Target, a putative bacterial thermonuclease: MMFSVNIFSANMYKVLYVSDGDTVAVKKIENNKETGNLIKVRLYGIDAPELKQDYGYASKEFLMKLIRGKTVRIEGNKNDRYGRLLGTVYYSNENINEKMVATGNAWWYEKYDKKNTKLKQLQENAQKNKLGLFAKKGYITPWEFRKMKSNKK

Starting minibinder, 78 residues: DDDDDDDKNMNLEKYADKVDRILIVYDEDDGEPYYVAVLYDKNGNILAFFRVALKNKEYVKKVEEFIKRYGIKAKYEQ

Predicted starting complex, target first:
């Protein structure tokens, strides 16, 4: 029996490690093997708590449990100014970027993905149901956290 | 000077009988250099990974001694 699986292999990557709740390091998969240089991938449209911010390690651990060591599909062809591939990560037909927001493990990053009404709704639901990082009152966004840290200099 | 993000429970010896090779990937965070050690088994499966701040001389030495003690193949990348 022939499968058309090969149509999608061009965008397949092995997740080597997770840096934080919105950044992973991958290698491209070709002929079922890791090839080429390491690629840092920034999960597009979301912003996870910084590692030193409240819930930051929990967010990282959640992403690790989902995809560390797995082969994922990544959509996206643009890099940010730091050379990271801006991507949407899929595993087992799940949009991992959306799952991070839906479970309260990251924020929708409106500044960079203003028209993403799905992420907006997922965040609103996670906030309403006090999921993940939203379970604790007084939460602040990662961009607010970064601004506070920058102002101390 | 914030604390590094080293894994407090780094137990390299747990993997000694399965590890085939280690990939060391250098990077930095806010100007603080670190690497990630990625441990592979002989089939290419990832057993574990550990982040090590370069200023943490104890952990850097621990990884170096592990590699030398067991003759593990190491590759170094950016």
């Amino acid at each position: 029996m022939m499968f058309s699986v090969n149509i999608f292999s061009a965008n397949m990557y092995k997740v080597l490690y997770v840096s934080d709740g919105d950044t992973v390091a991958v290698k491209k998969i070709e002929n079922n093997k890791e090839t080429g240089n390491l690629i840092k991938v920034r999960l597009y449209g979301i912003d996870a708590p910084e590692l030193k911010q409240d819930y930051g390690y929990a967010s990282k651990e959640f992403l690790m449990k989902l995809i560390r060591g797995k082969t994922v599909r990544i959509e996206g062809n643009k890099n940010d100014r730091y050379g990271r591939l801006l991507g949407t990560v899929y595993y087992s037909n799940e949009n991992i970027n959306e799952k991070m927001v839906a479970t309260g493990n990251a924020w929708w990053y409106e500044k960079y993905d203003k028209k993403n009404t799905k992420l907006k709704q997922l965040q609103e639901n996670a906030q309403k149901n006090k999921l993940g990082l939203f379970a604790k009152k007084g939460y602040i966004t990662p961009w607010e956290f970064r601004k506070m840290k920058s102002n101390k200099k | 000077d914030d604390d590094d993000d080293d894994d407090k429970n780094m137990n390299l010896e747990k993997y000694a009988d399965k590890v085939d090779r280690i990939l060391i990937v250098y990077d930095e965070d806010d100007g603080e250099p670190y690497y990630v050690a990625v441990l592979y088994d002989k089939n290419g499966n990832i057993l574990a990974f550990f982040r090590v701040a370069l200023k943490n001389k104890e952990y850097v030495k621990k990884v170096e001694e592990f590699i030398k003690r067991y003759g593990i193949k190491a590759k170094y990348e950016q």

The site spans a stretch of target strand carrying K14, L16 and Y17, nearby strand residues K27 and K40, and a helical face bearing Y57, K60, E61 and M64, with R68 just beyond. Each variant is built on the best design so far, the template, and all replacements are in the binder. The structures, and every verdict on whether binding rises, falls or holds, come from computation rather than measurement.

The first variant combines D3N and R51A. D3, in the binder's N-terminal loop, makes a backbone hydrogen bond to target K52, while R51, on strand 3, grazes target L51. The pair is predicted to be neutral. N3 only brushes target M64 and A51 has no steady partner, so neither original contact seems essential.

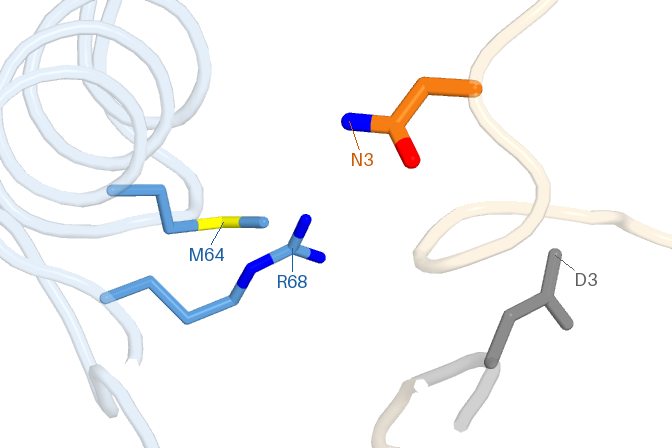
D3N near target M64 and R68, with the old binder laid onto the new pose; old side chains are gray, new ones orange and target residues blue. Only one of the repeated predictions is pictured each time, with dashes for its possible hydrogen bonds; the discussion ignores those that don't recur across predictions.

Next come L47I and E77D. L47, on strand 3, lightly touches target R68, and E77, on strand 4, forms a salt bridge with target K27. Computed binding goes down sharply. Both contacts disappear. Aspartate keeps the charge but is one carbon shorter, and may not reach the lysine.

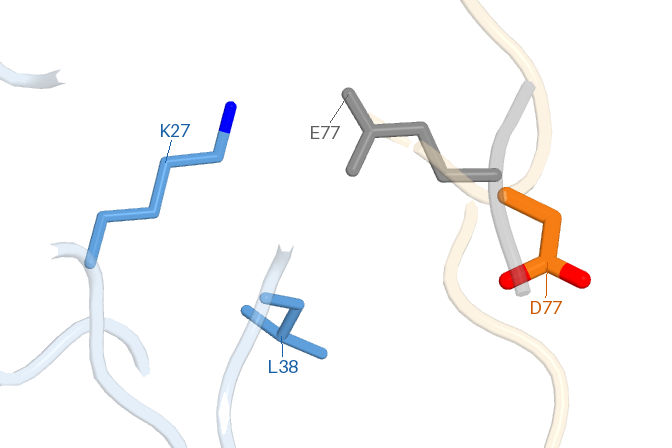
E77D with target K27 and L38.

V36A and F49Y alter two residues lying against target Y17: V36 on strand 2, and F49 on strand 3, which also meets target M64 and R68. The variant scores far below the template and cannot be placed reliably. Alanine may leave a gap, or the tyrosine hydroxyl may fit poorly.

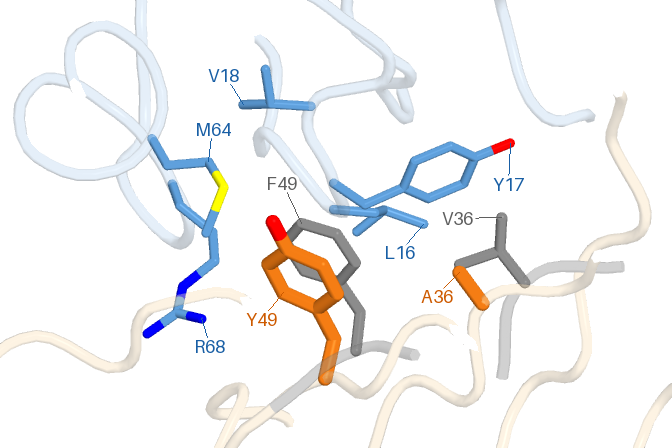
F49Y and V36A with target L16, Y17, M64 and R68.

D1N and Y59K change the N-terminus and helix 2, at positions without steady target contacts. Predicted binding is stronger, and this becomes the template. N1 skims target R68 and K59 has no partner, so the contacts do not explain the gain.

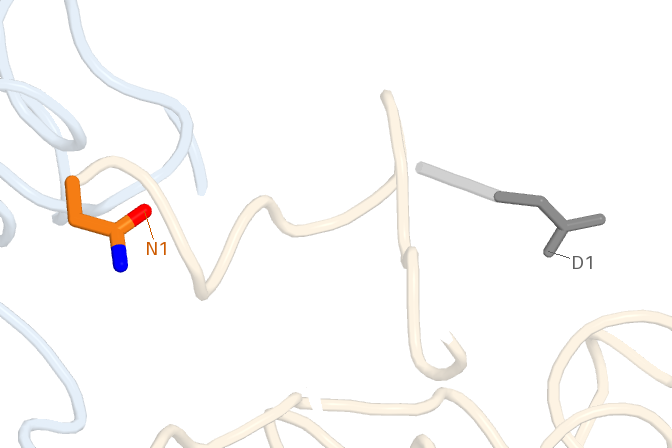
D1N, with the old binder laid onto the new pose and no target residue close enough to draw.

D2T, D6E and L23W arrive together. In this template, D2 has no steady partner, D6 pairs with target K60, and L23 on strand 1 grazes target L16 and K27. Computed binding drops steeply, leaving no trustworthy pose. Tryptophan could crowd the interface, though either loop replacement might contribute.

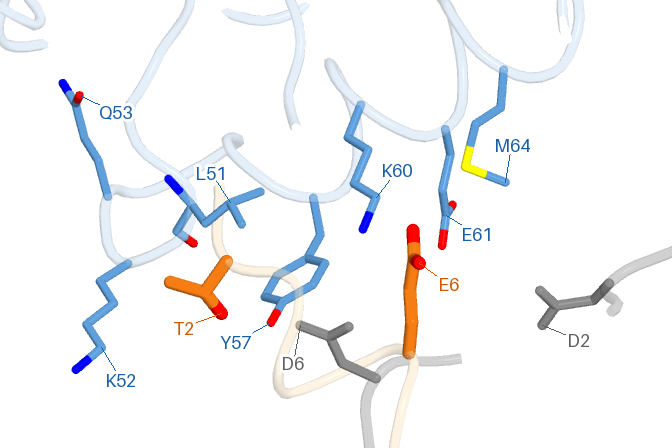
D6E and D2T, laid onto the earlier pose, near target Y57, K60 and E61.

D2E lengthens that unpartnered loop residue, while E77D again shortens the partner of target K27. The variant scores below the template. E2 finds no contact, and D77 merely brushes target L38. Both E77D variants lose the salt bridge, suggesting that reach matters here.

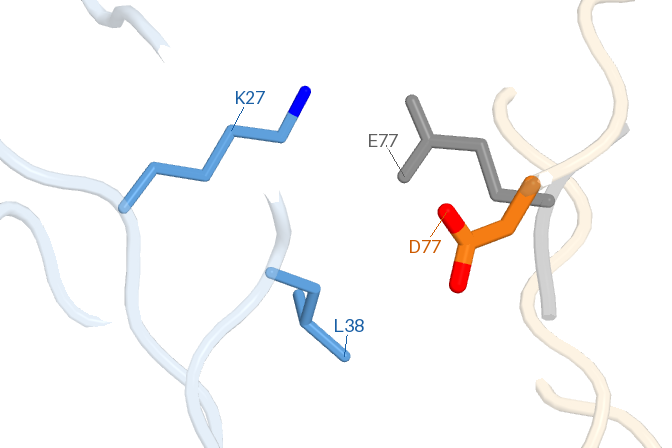
E77D beside target K27 and L38.

D30E changes a loop residue that began paired with target K149 but now has no steady contact, and V36L enlarges the valine against target Y17. Predicted binding is much weaker, and the placement is uncertain. With V36A, this hints that the space suits valine, although neither replacement was tried alone.

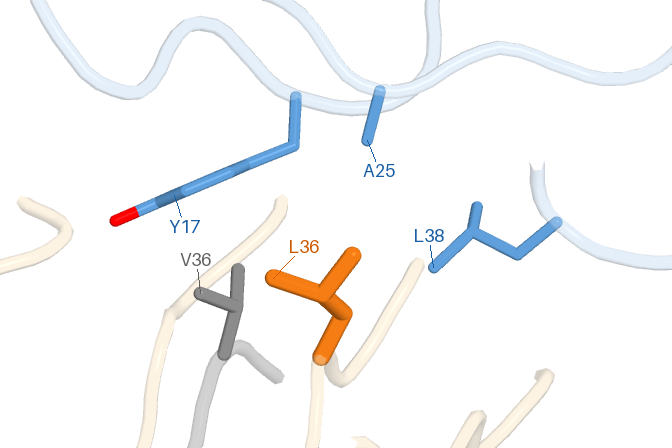
V36L with target Y17, A25 and L38.

D3N returns, at a position now without contacts, alongside V38A on strand 2, where valine lightly touches target L16 and Y17. The pair is predicted to be strongly deleterious, with no dependable pose. Since D3N was tolerated earlier, suspicion falls on the lost nonpolar bulk at position 38.

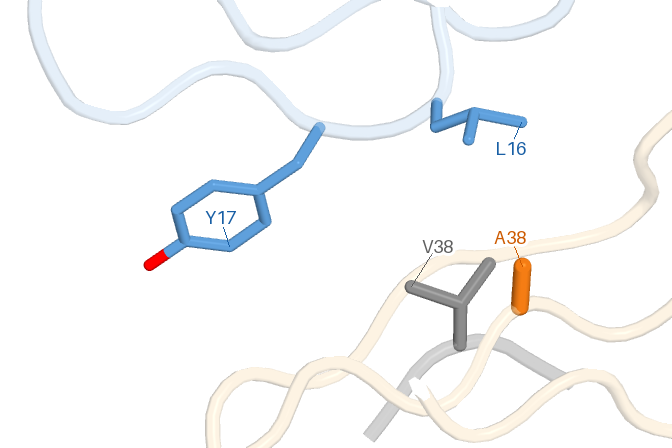
V38A with target L16 and Y17.

D6Y replaces the partner of target K60, and I46W a loop residue nestled against target K14, L16 and G69. Computed binding falls a long way, and the complex cannot be modelled with confidence. Tyrosine cannot form the salt bridge, and tryptophan may be too large for isoleucine's niche.

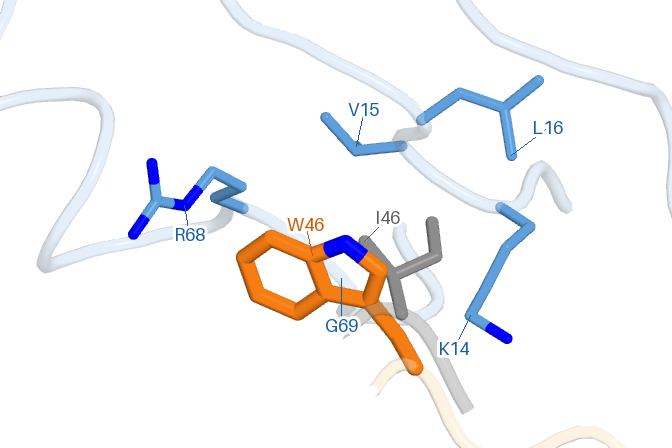
I46W with target K14, L16, R68 and G69.

I46R changes that same isoleucine, while E77V removes the charge facing target K27. This variant scores well below the template and lacks a reliable pose. Arginine would bring a bulky positive group near target K14 and R68, and valine cannot pair with lysine.

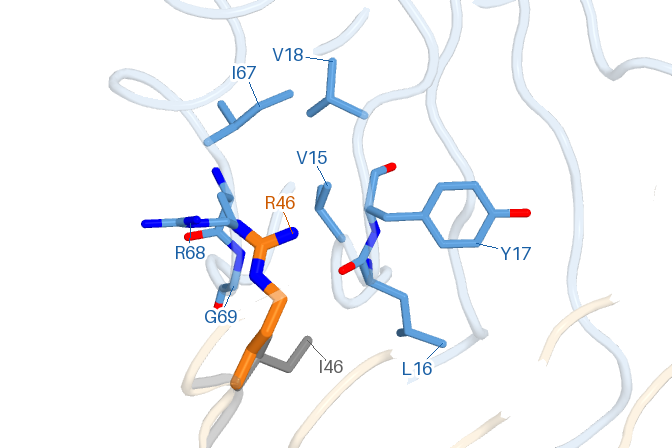
I46R, laid onto the earlier pose, near target L16, R68 and G69.

D3N and D6N neutralize two loop aspartates, the first without a partner and the second bridged to target K60. Predicted binding is about the same. Neither asparagine makes steady contact, but binder D2 picks up a salt bridge with target R68. The acidic loop can apparently trade one pairing for another.

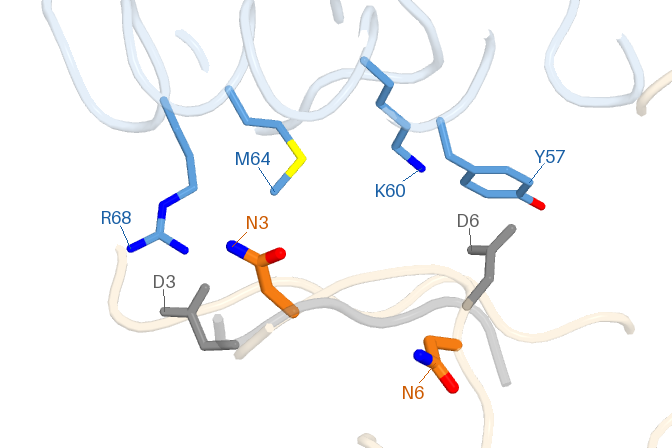
D6N and D3N near target K60, M64 and R68.

V38L enlarges the valine near target L16 and Y17, and E77H replaces the glutamate paired with target K27. Computed binding goes down heavily, and the pose is in doubt. Leucine may fit the sheet's surface poorly, and histidine offers no negative charge.

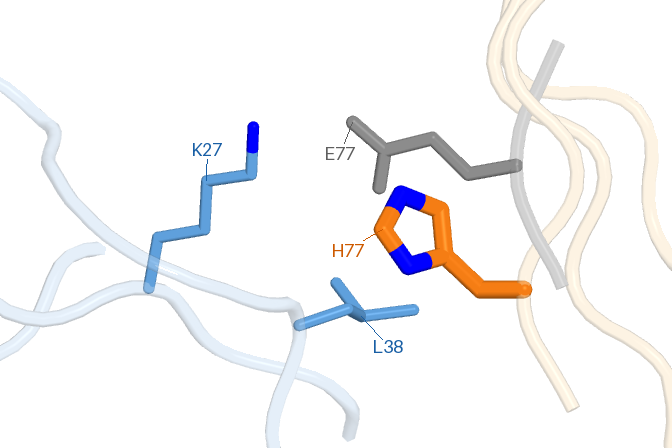
E77H with target K27 and L38.

D4T replaces a loop aspartate bridged to target R68, while V38A again trims the side chain by target L16 and Y17. Predicted binding is far weaker, with no credible placement. Threonine gives up the charge, but every variant at position 38 has fared badly, so the valine may matter more than its light contacts suggest.

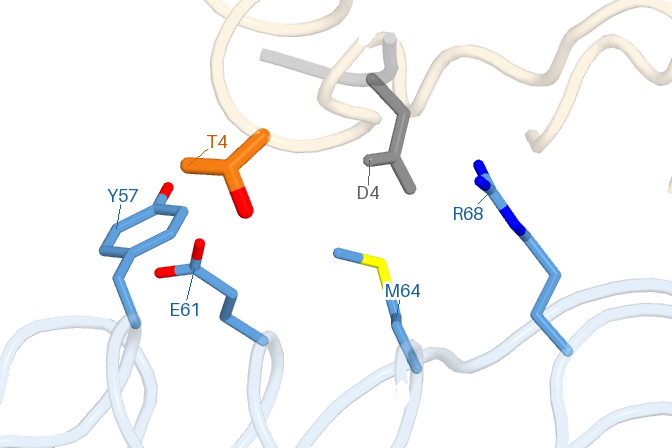
D4T near target E61, M64 and R68.

D27M and G44K follow. D27, on strand 1, pairs with target K40, and the loop residue G44 hydrogen-bonds through its backbone to target K14. The combination is predicted to be highly deleterious and yields no reliable pose. Methionine forfeits the salt bridge, while lysine may strain a glycine turn or repel target K14.

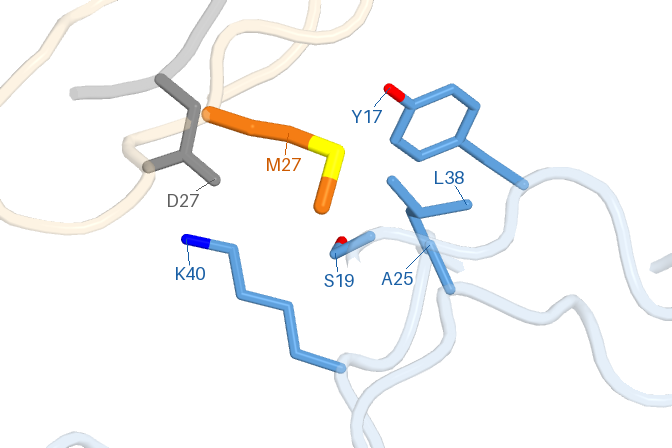
D27M with target Y17, L38 and K40.

Y35L changes a strand 2 residue without steady contacts, and F49S shrinks a ring now resting on target Y17, V18, K60, M64 and R68. Computed binding goes up, making this the template. L35 has no partner, but S49 hydrogen-bonds to the backbone of target L16 and still lies against Y17. The binder shifts: its D6 pairs with target R68, its K8 meets target Y57, and its E28 makes a backbone hydrogen bond to target K40. A small polar residue may allow a seating that phenylalanine and tyrosine block, though Y35L could also contribute.

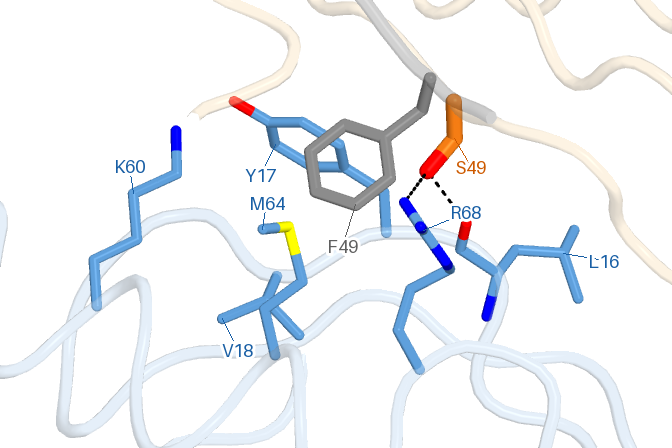
F49S with target L16, Y17, M64 and R68.

D7Q replaces a loop aspartate that now hydrogen-bonds to target Y17 and pairs with target K60, while E77K reverses the charge facing target K27. The variant scores far below the template. Neither new residue holds a contact, the pose moves, and the contacts just gained by binder D6, K8 and E28 vanish. The two acids probably help anchor this arrangement.

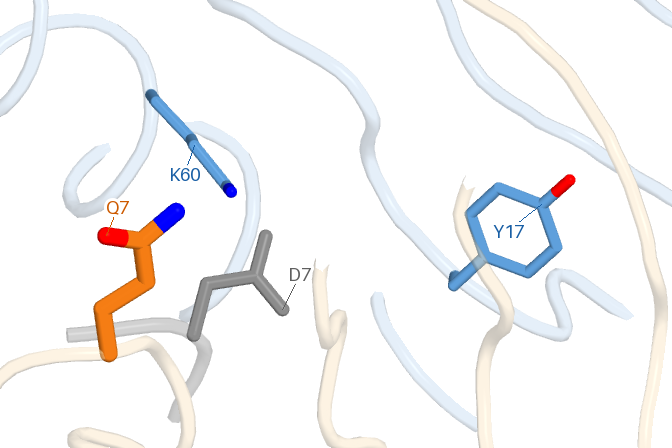
D7Q with target Y17 and K60.

K8R changes the loop lysine lying on target Y57, while D29H and D30K replace strand 1 and loop aspartates without steady contacts. The trio is predicted to be beneficial and is carried forward. R8 stays on target Y57 and adds a salt bridge to target E61. H29 has no partner, K30 grazes target E50, and binder D6 loses its bridge to target R68. Arginine's broad, charged tip plausibly serves both ring and acid, but its effect is not isolated.

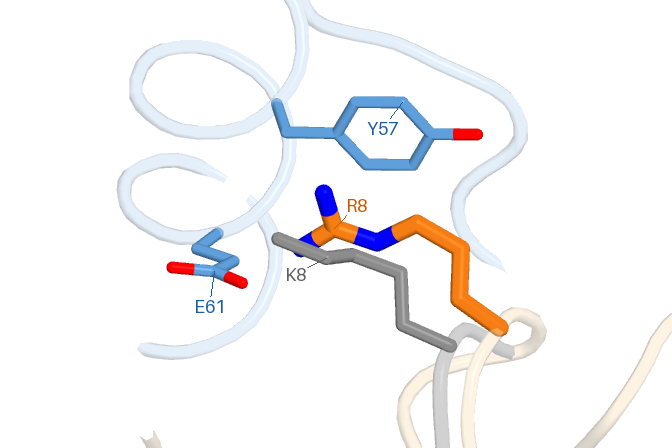
K8R with target Y57 and E61.

That variant is the best overall, carrying D1N, K8R, D29H, D30K, Y35L, F49S and Y59K: NDDDDDDRNMNLEKYADKVDRILIVYDEHKGEPYLVAVLYDKNGNILASFRVALKNKEKVKKVEEFIKRYGIKAKYEQ

Its predicted binding is much stronger than the starting design's, and its interface is modelled with confidence.

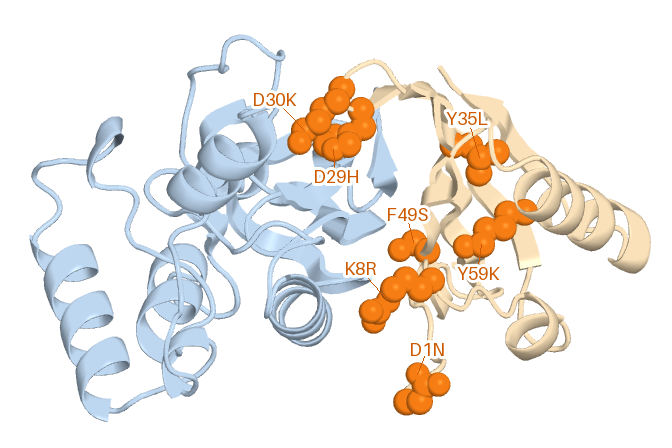
The final complex, with the target pale blue, the binder pale orange and side chains that differ from the start as orange spheres.

For this target, the predictions favor modest nonpolar side chains around target L16 and Y17, ringed by charge pairs. On the binder, that means valines at 36 and 38, isoleucine at 46, and a small hydrogen-bonding serine at 49, with glycine kept at 44 beside target K14. Acids face the target's basic residues: D5 with R68, D7 with K60, D27 with K40, and the longer E77 with K27. Binder R8 suits target Y57 and E61.

Positions 3 and 6 look more forgiving, and binder D6 ends up near the like charge of target E61. Although the replacements were never tried singly, the predictions argue against resizing the valines, putting bulky or positive residues at 44 or 46, removing the acid at 7 or 27, and shortening, neutralizing or reversing the glutamate at 77.